# An antibody Fv against RNA polymerase subunit Rpo5

Target, DNA-directed RNA polymerase subunit Rpo5 (possibly a single domain of it): MKISSHEMVPTHEIIPREEIPLLLEKYSIKMQQFPKLLDTDPLVLEIGATPGDVVKITRMSPTAGESTYYRLVIATSL

Starting Fv: VH: EVQLVESGGGLVQPKGSLKLSCAASGFTFSDYAMNWVRQAPGKGLEWVARIFIKSLNYATYYADSVKDRFTISRDDSQSMLYLQMNNLKTEDTAMYYCVRDAPIKYGDLLLIVLEYWGQGTLVTVSA VL: DIQMTQSTSSLSASLGDRVTISCRASQDVVDLLNWYQQKPDGTVKVLIYYASNRLSGVPSRFSGSGSGTDYSLTISNLEQEDIATYFCQQTLIYPLTFGGGTKLEIK

Backbone model:
């Protein structure tokens, strides 16, 4: 079965606010270590994320497999 | 030079209405997010409302204390910011400031910094 | 909502002193914190953005520090013109809440 070329497009999902502390504990990190995502970003608007949300980004690659990372949505200017 | 001049304050009875105006000059008004900030006599600063630019569909945000009673709006062709205040309460008594964002670029971020303030217009809500 | 607490509402110090004004957030604000100065005549000026960055034209005796929930504004070599009320503000989430202010007086 051939892997669709669309599998290279990252998926994005909002982490429930109550799960964020568990995520921080799992990776032994602090909130400030998340890369930021502006609340005016077209992706944020598309998925309905709001400031304070953590967005999980999952990328599938034929060579590297699944990779997961997180970004914190912040209020921004404009 | 950036100038923001508020007007429309005054004495109003509880449950009354008032519309504040802010005339902007010295910059391209349509390029900037705008805010209202208030300060009750002898008290601290309270952010009230914010309106985004046209490319962000003029999205608005409000403090919980004024939500559903106050409406922020703008007229980019006239370089005017407005605050419609309905169902006024005595706790709405304050100096109201028109405030423009900086904004400040910091790496990939576009930070909210409330840099340019008008002189304010006084609203007194009293029976 | 995020509450911003400045536990000291009023502070008295001598010229030339170093003073530190504290600001605590009810949750991590990830350095998205600004400091404002309000002079006695009511005019407001931004001093610090993103926790520790001075705006252009702000004297180097002003510095910001902190992270997470705990932030500070330090004024070294206090001058007469520093008589003002100082406010912190978080910009992570709406509403964009201010601290209650710390009034600085020179004795």
């Amino acid at each position: 079965m051939k892997i669709s070329s669309h599998e290279m497009v990252p998926t994005h999902e909002i982490i429930p606010r109550e799960e964020i502390p568990l995520l921080l504990e799992k990776y032994s990190i602090k909130m400030q270590q998340f890369p930021k995502l502006l609340d005016t970003d077209p992706l944020v608007l598309e998925i309905g994320a709001t400031p304070g949300d953590v967005v999980k980004i999952t990328r599938m690659s034929p060579t590297a497999g699944e990779s997961t990372y997180y970004r914190l949505v912040i209020a921004t200017s404009l | 030079e950036v100038q923001l001049v508020e007007s429309g304050g005054g004495l109003v009875q509880p449950k009354g209405s008032l519309k504040l105006s802010c005339a902007a000059s010295g910059f391209t008004f349509s390029d900037y997010a705008m805010n209202w900030v208030r300060q009750a006599p002898g008290k601290g600063l309270e952010w009230v409302a914010r309106i985004f630019i046209k490319s962000l569909n003029y999205a608005t945000y409000y403090a919980d204390s004024v939500k559903d009673r106050f409406t922020i709006s703008r007229d980019d062709s006239q370089s005017m910011l407005y605050l419609q205040m309905n169902n006024l309460k005595t706790e709405d008594t304050a100096m109201y400031y028109c405030v423009r964002d900086a904004p400040i670029k910091y790496g990939d971020l576009l930070l909210i910094v409330l840099e340019y303030w008008g002189q304010g217009t006084l609203v007194t809500v009293s029976a | 909502d995020i509450q911003m607490t400045q536990s000291t509402s009023s502070l008295s110090a001598s010229l030339g002193d170093r003073v530190t004004i504290s600001c605590r957030a009810s949750q991590d604000v990830v350095d998205l914190l600004n400091w404002y100065q309000q002079k006695p005549d009511g005019t407001v000026k931004v001093l610090i953005y993103y926790a520790s960055n001075r705006l252009s034209g702000v004297p180097s005796r002003f510095s910001g520090s902190g992270s997470g929930t705990d932030y500070s504004l330090t004024i070294s070599n206090l001058e007469q013109e520093d008589i003002a009320t100082y406010f912190c503000q978080q910009t992570l989430i709406y509403p964009l809440t201010f601290g209650g202010g710390t009034k600085l007086e020179i004795k």

All structures and binding effects described here come from computation, and none has been measured. Antibody residues carry H: for the heavy chain or L: for the light chain, while target residues have no prefix. Numbering runs sequentially along each chain.

The site centres on the target's C-terminal stretch, where the strand bearing L72 and I74 runs into a tail from A75 to L78. Around it lie helical M31 and Q32, strand residue K36, and loop residues T40 and P51. The heavy chain mainly holds the tail, and the light chain covers the helix, I74 and P51. Each variant is made from the current lead, initially the starting Fv, and compared with it.

## The I74 patch and the tail

L:L32W makes predicted affinity fall sharply. The CDR-L1 leucine rests against I74, whereas with tryptophan the complex cannot be modelled with confidence. The indole may be too large for this spot, though there are no reliable new contacts to check. Leucine stays.

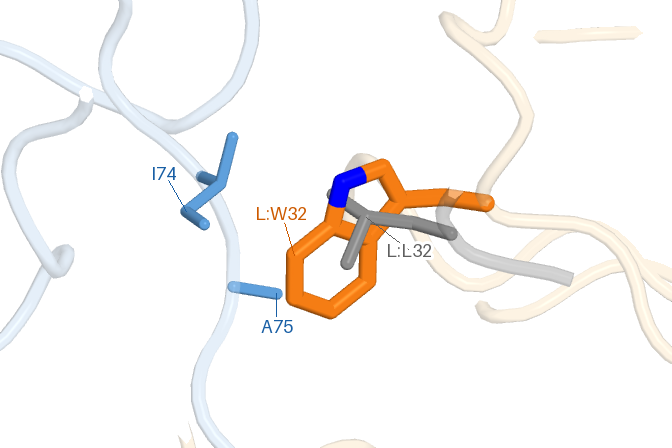
L:L32W beside I74 and A75, with the old side chain gray, the new one orange and target residues blue. Dashes in these pictures mark polar contacts in a single prediction; the description keeps to bonds found in a majority of the models.

H:L110P + L:I93V improves predicted binding and becomes the current lead. In CDR-H3, proline keeps the backbone hydrogen bond to T76 and reaches L38, but gives up leucine's contacts with S77 and L78. The H:L111 backbone now bonds to S77, while H:D101 loses its bond there, H:I53 loses its backbone bond to L78, and H:A33 leaves L78. In CDR-L3, valine touches P51 as isoleucine did. Proline may stiffen the loop usefully, but neither mutation can be credited alone.

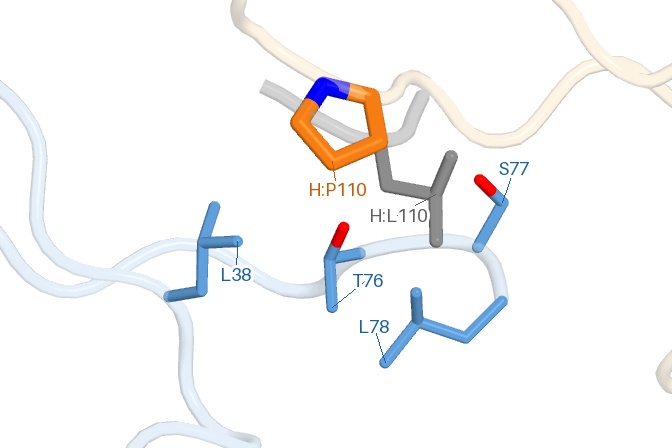
H:L110P with L38, T76, S77 and L78.

H:D101K is predicted to be very harmful. This CDR-H3 aspartate only grazes S77 in the current lead, and lysine lies more fully against it. H:R50 gains a hydrogen bond to the S77 backbone, while H:P110 loses its bond to T76. The charge reversal is a plausible cause, since it adds positive charge in the region where H:R50 also meets the tail. Aspartate is retained.

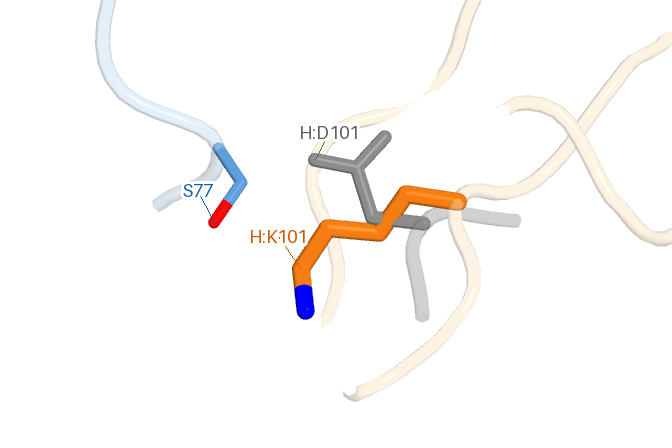
H:D101K next to S77.

With H:L109I, predicted affinity rises. Isoleucine keeps this CDR-H3 position against K36 and I74 and adds L38, so its branched shape probably fits the strand surface better. The tail's contacts shift too: H:D101 regains its hydrogen bond to S77 and H:P110 settles against that serine, while the backbone bonds from H:P110 to T76 and H:L111 to S77 disappear. The mutation is carried forward.

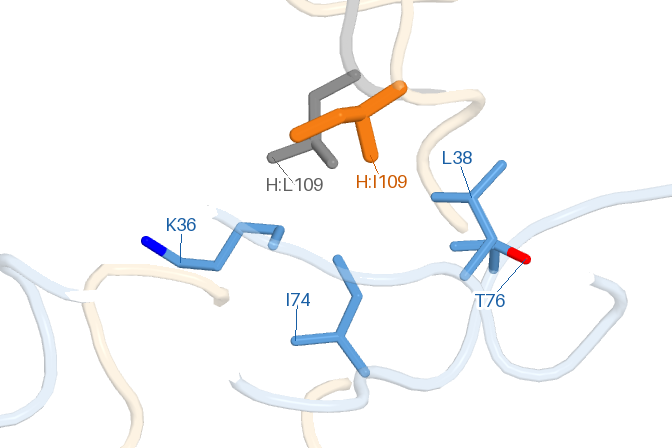
H:L109I among K36, L38, I74 and T76.

## CDR-L3 at A75 and P51

L:L92T leaves predicted binding essentially unchanged, and the current lead stands. Threonine loses leucine's contact with I74 but preserves the backbone-to-backbone hydrogen bond with A75. This suggests that leucine's side chain adds little here.

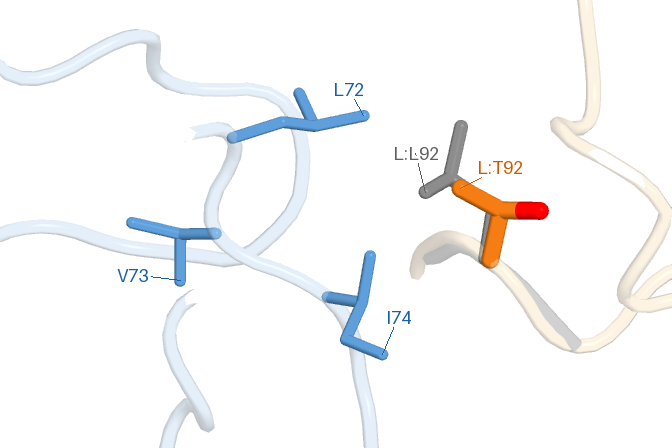
L:L92T alongside L72, V73 and I74.

L:V93N scores below the current lead and is dropped. Asparagine stays against P51 and adds a hydrogen bond to its backbone. Elsewhere, the CDR-H3 backbone bonds to T76 and S77 return, but H:D101 releases S77, H:I53 leaves L78 and H:I109 leaves L38. The new bond may not repay the cost of taking a polar amide out of water and setting it against a proline ring.

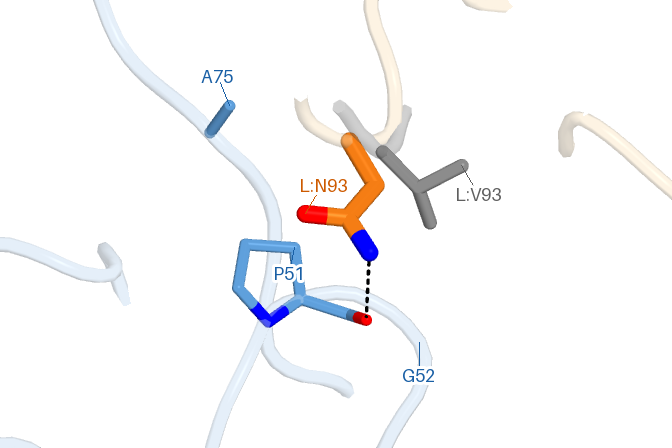
L:V93N near P51, G52 and A75.

## Around the tail, T40 and P51

For H:Y32H + H:D101H, predicted binding is greatly reduced. The CDR-H1 tyrosine only brushes L78, and its replacement has no stable target contact. H:H101 lies against S77 and bonds to its backbone, as H:R50 now does. H:P110 trades packing against S77 for a bond to T76, and the H:I53–L78 and H:I109–L38 contacts vanish. Losing the acid could explain the drop, as with lysine, but the two mutations are not separated. Neither is kept.

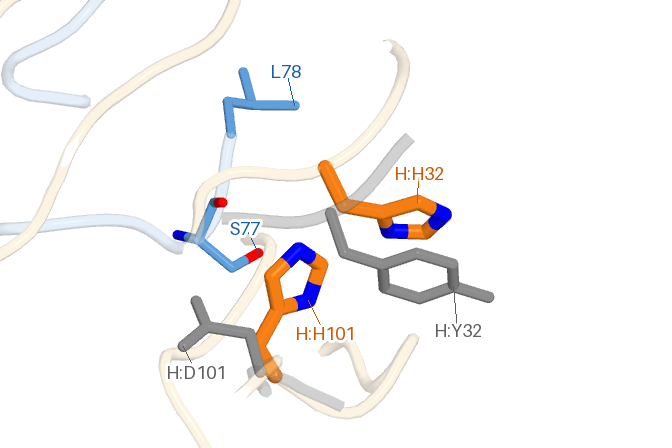
H:Y32H + H:D101H with S77 and L78.

H:L56V is predicted to be harmless, though no gain, so leucine remains. At this CDR-H2 position leucine touches both T40 and L78, and the shorter valine reaches only T40. Its contact with L78 appears dispensable, perhaps because H:F52 and H:I53 also cover that residue.

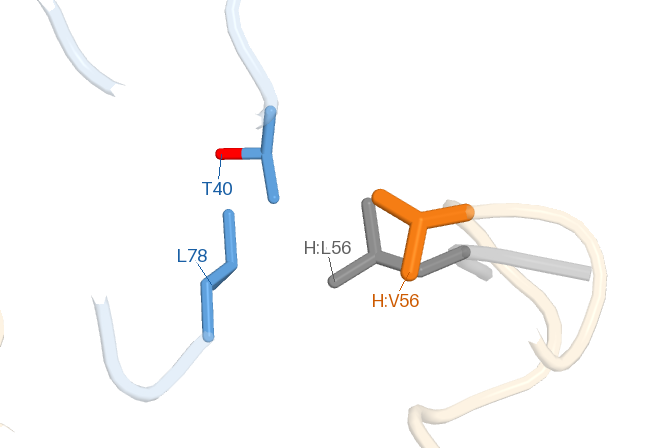
H:L56V beside T40 and L78.

H:R50A + L:V93S scores far below the current lead and is discarded. The CDR-H2 arginine has only glancing contact with T76, S77 and L78, and alanine makes no lasting contact. Serine still touches P51 and L:L92 picks up G52, but H:F52 and H:I53 both lose L78, and H:I109 loses L38. Arginine may help organize the pocket around the tail, serine may be too polar for P51, or both.

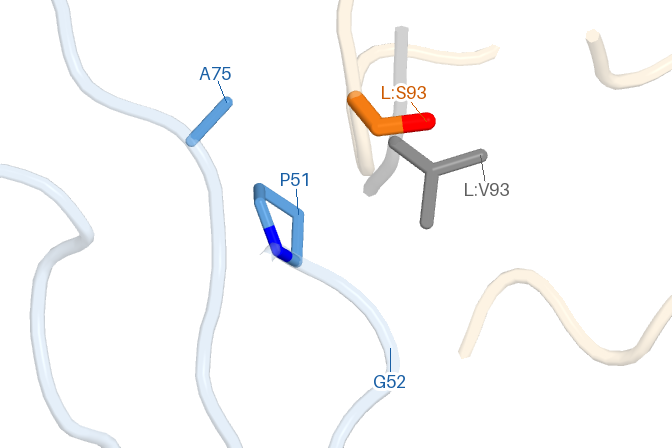
L:V93S with P51, G52 and A75.

Predicted affinity holds steady with H:L56M. Like valine, the flexible methionine keeps T40 and lets go of L78, again suggesting that this position need not reach the tail. The current lead is unchanged.

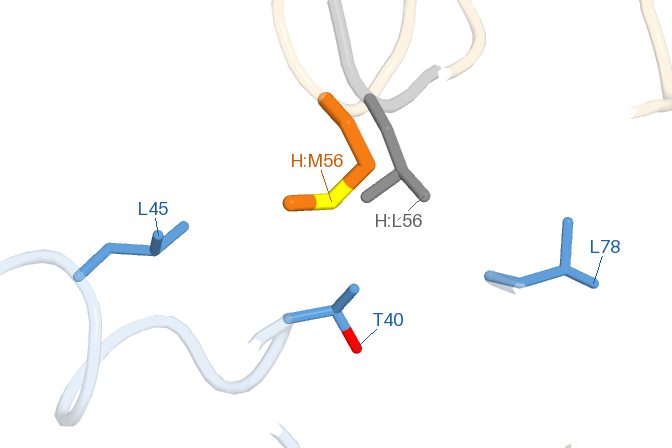
H:L56M near T40, L45 and L78.

## CDR-L3 over G52, L72 and I74

L:L92F is predicted to be helpful and joins the current lead. Phenylalanine preserves the I74 contact and the backbone bond with A75, and extends to G52 and L72, although L:D28 loses touch with M31. Glycine has no side chain, which probably leaves room for a flat ring beside the hydrophobic strand residues. Leucine and threonine both fall short of that surface.

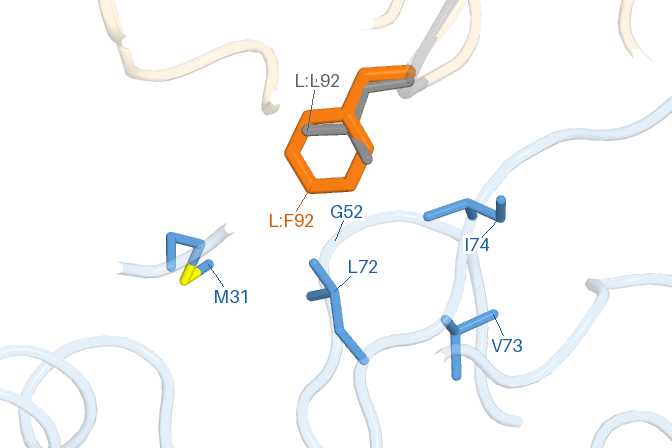
L:L92F with M31, G52, L72, V73 and I74.

L:F92W sends predicted affinity steeply down. Tryptophan retains all of phenylalanine's contacts and adds a hydrogen bond to the V73 backbone, so the contacts do not explain the loss. Strain from fitting the larger ring is one possibility. Phenylalanine stays.

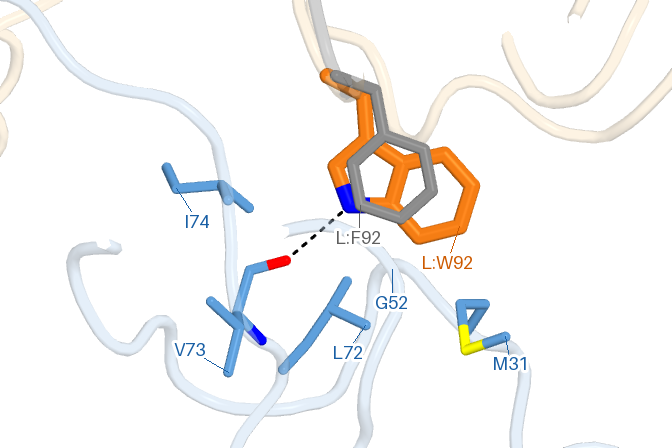
L:F92W with M31, G52, L72, V73 and I74.

## The tail and the edges of the site

H:D101Q + L:V93M strongly reduces predicted binding and is not kept. Methionine meets P51 as valine does. Glutamine lies against S77 and bonds to its backbone, and H:R50 bonds there too. H:P110 switches its backbone bond from S77 to T76, and H:I53 loses L78. The pattern resembles the other variants lacking an acid at H:101, although methionine may share the blame.

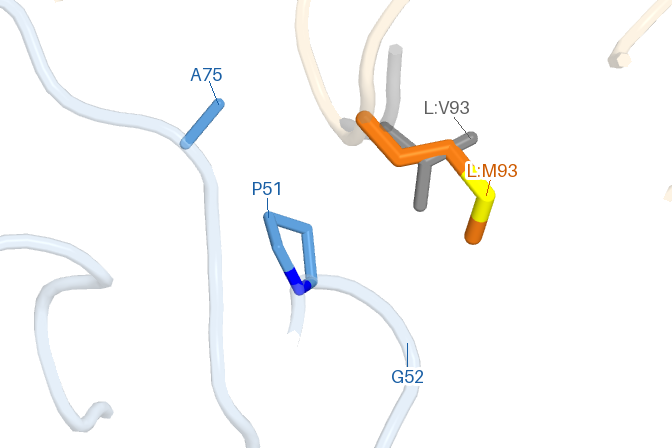
L:V93M near P51, G52 and A75.

Predicted affinity falls with H:F52V. The CDR-H2 phenylalanine spans T40 and L78, whereas valine reaches only L78. The broad ring seems useful for bridging the target's loop and tail, and it is retained.

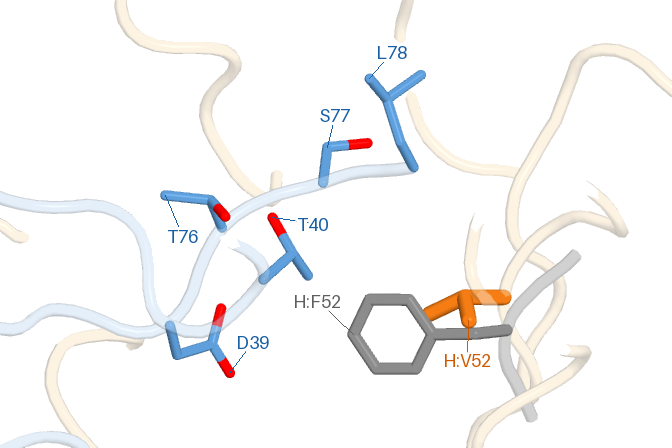
H:F52V with D39, T40, T76, S77 and L78.

H:L56Y + L:V30Y is predicted to do substantial harm, and both are dropped. Each tyrosine keeps its predecessor's partners: T40 and L78 for H:56, and M31, Q32 and L72 for L:30 in CDR-L1. The contacts therefore offer no explanation. The tolerance seen so far at H:56 points toward crowding at L:30, but neither tyrosine is tested alone.

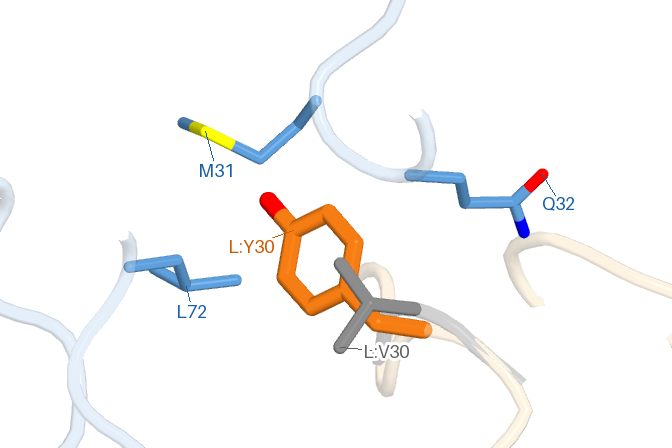
L:V30Y against M31, Q32 and L72.

H:L56E scores about level with the current lead, which stays. Glutamate touches T40 and L78 as leucine does, and H:P110 gains contact with L78. Acceptance of a charge suggests a partly exposed position, where the side chain's stem can touch the target while its tip stays in water.

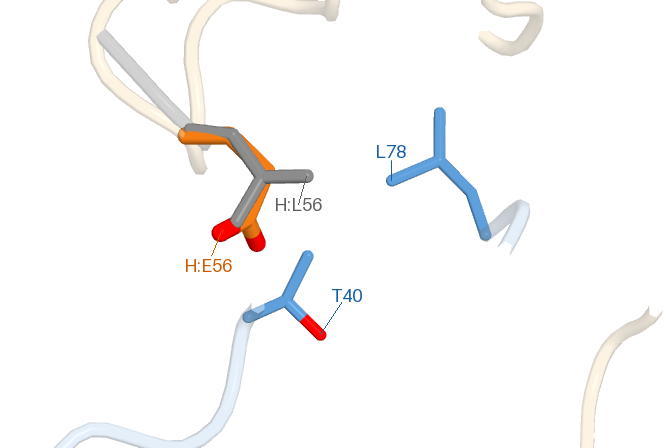
H:L56E beside T40 and L78.

H:D101E + H:P110V makes no appreciable difference to predicted binding and is not adopted. Glutamate preserves the hydrogen bond to S77. Valine keeps proline's packing and backbone bond with S77 while exchanging L38 for L78. H:P103 also reaches L78, and L:Y94 reaches P51. The result fits a preference for an acid at H:101 and suggests proline is not essential, although opposing effects could cancel.

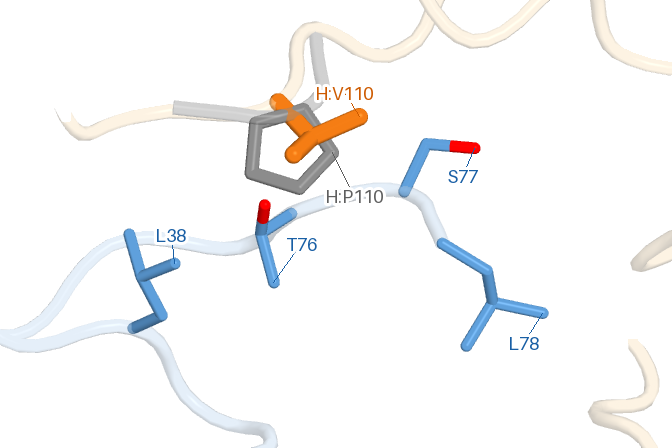
H:P110V with L38, T76, S77 and L78.

## What the predictions favor on Rpo5

The best design carries H:L109I + H:L110P + L:L92F + L:I93V. Its interface is modelled with confidence, and its predicted binding is far better than that of the starting Fv.

Final Fv: VH: EVQLVESGGGLVQPKGSLKLSCAASGFTFSDYAMNWVRQAPGKGLEWVARIFIKSLNYATYYADSVKDRFTISRDDSQSMLYLQMNNLKTEDTAMYYCVRDAPIKYGDIPLIVLEYWGQGTLVTVSA VL: DIQMTQSTSSLSASLGDRVTISCRASQDVVDLLNWYQQKPDGTVKVLIYYASNRLSGVPSRFSGSGSGTDYSLTISNLEQEDIATYFCQQTFVYPLTFGGGTKLEIK

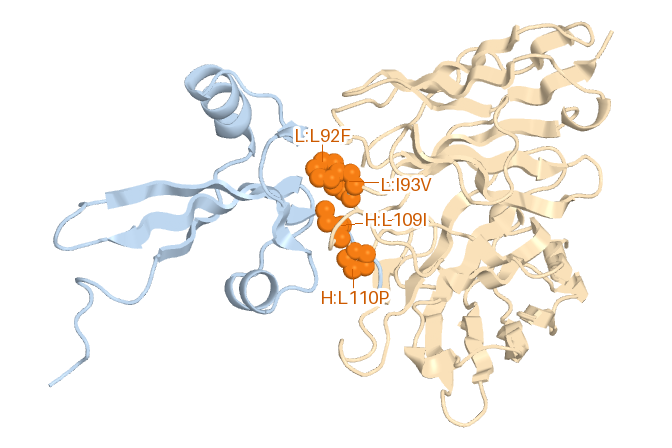
The whole final complex, with the target pale blue, the binder pale orange and side chains that differ from the start as orange spheres.

Along the target's strands, the predictions favor closely fitted hydrophobic side chains: isoleucine at H:109 across K36, L38 and I74, leucine at L:32 against I74, and phenylalanine at L:92 over G52, L72 and I74, with its backbone bonded to A75. Valine serves at L:93 against P51 and at L:30 against the helix.

At the tail, they favor an acid at H:101 beside S77, phenylalanine at H:52 bridging T40 and L78, and a compact proline or possibly valine at H:110. H:I112 lines A75 through S77, and H:R50 is safest left in place. H:56 is permissive, accepting leucine, valine, methionine or glutamate.

The predictions argue against tryptophan at L:32 or L:92, lysine at H:101, asparagine at L:93 and shrinking H:52 to valine. Neutral residues at H:101 and tyrosine at L:30 are suspect, though seen only in pairs. An added hydrogen bond is no guarantee of better predicted binding here, where shape and charge appear to matter more.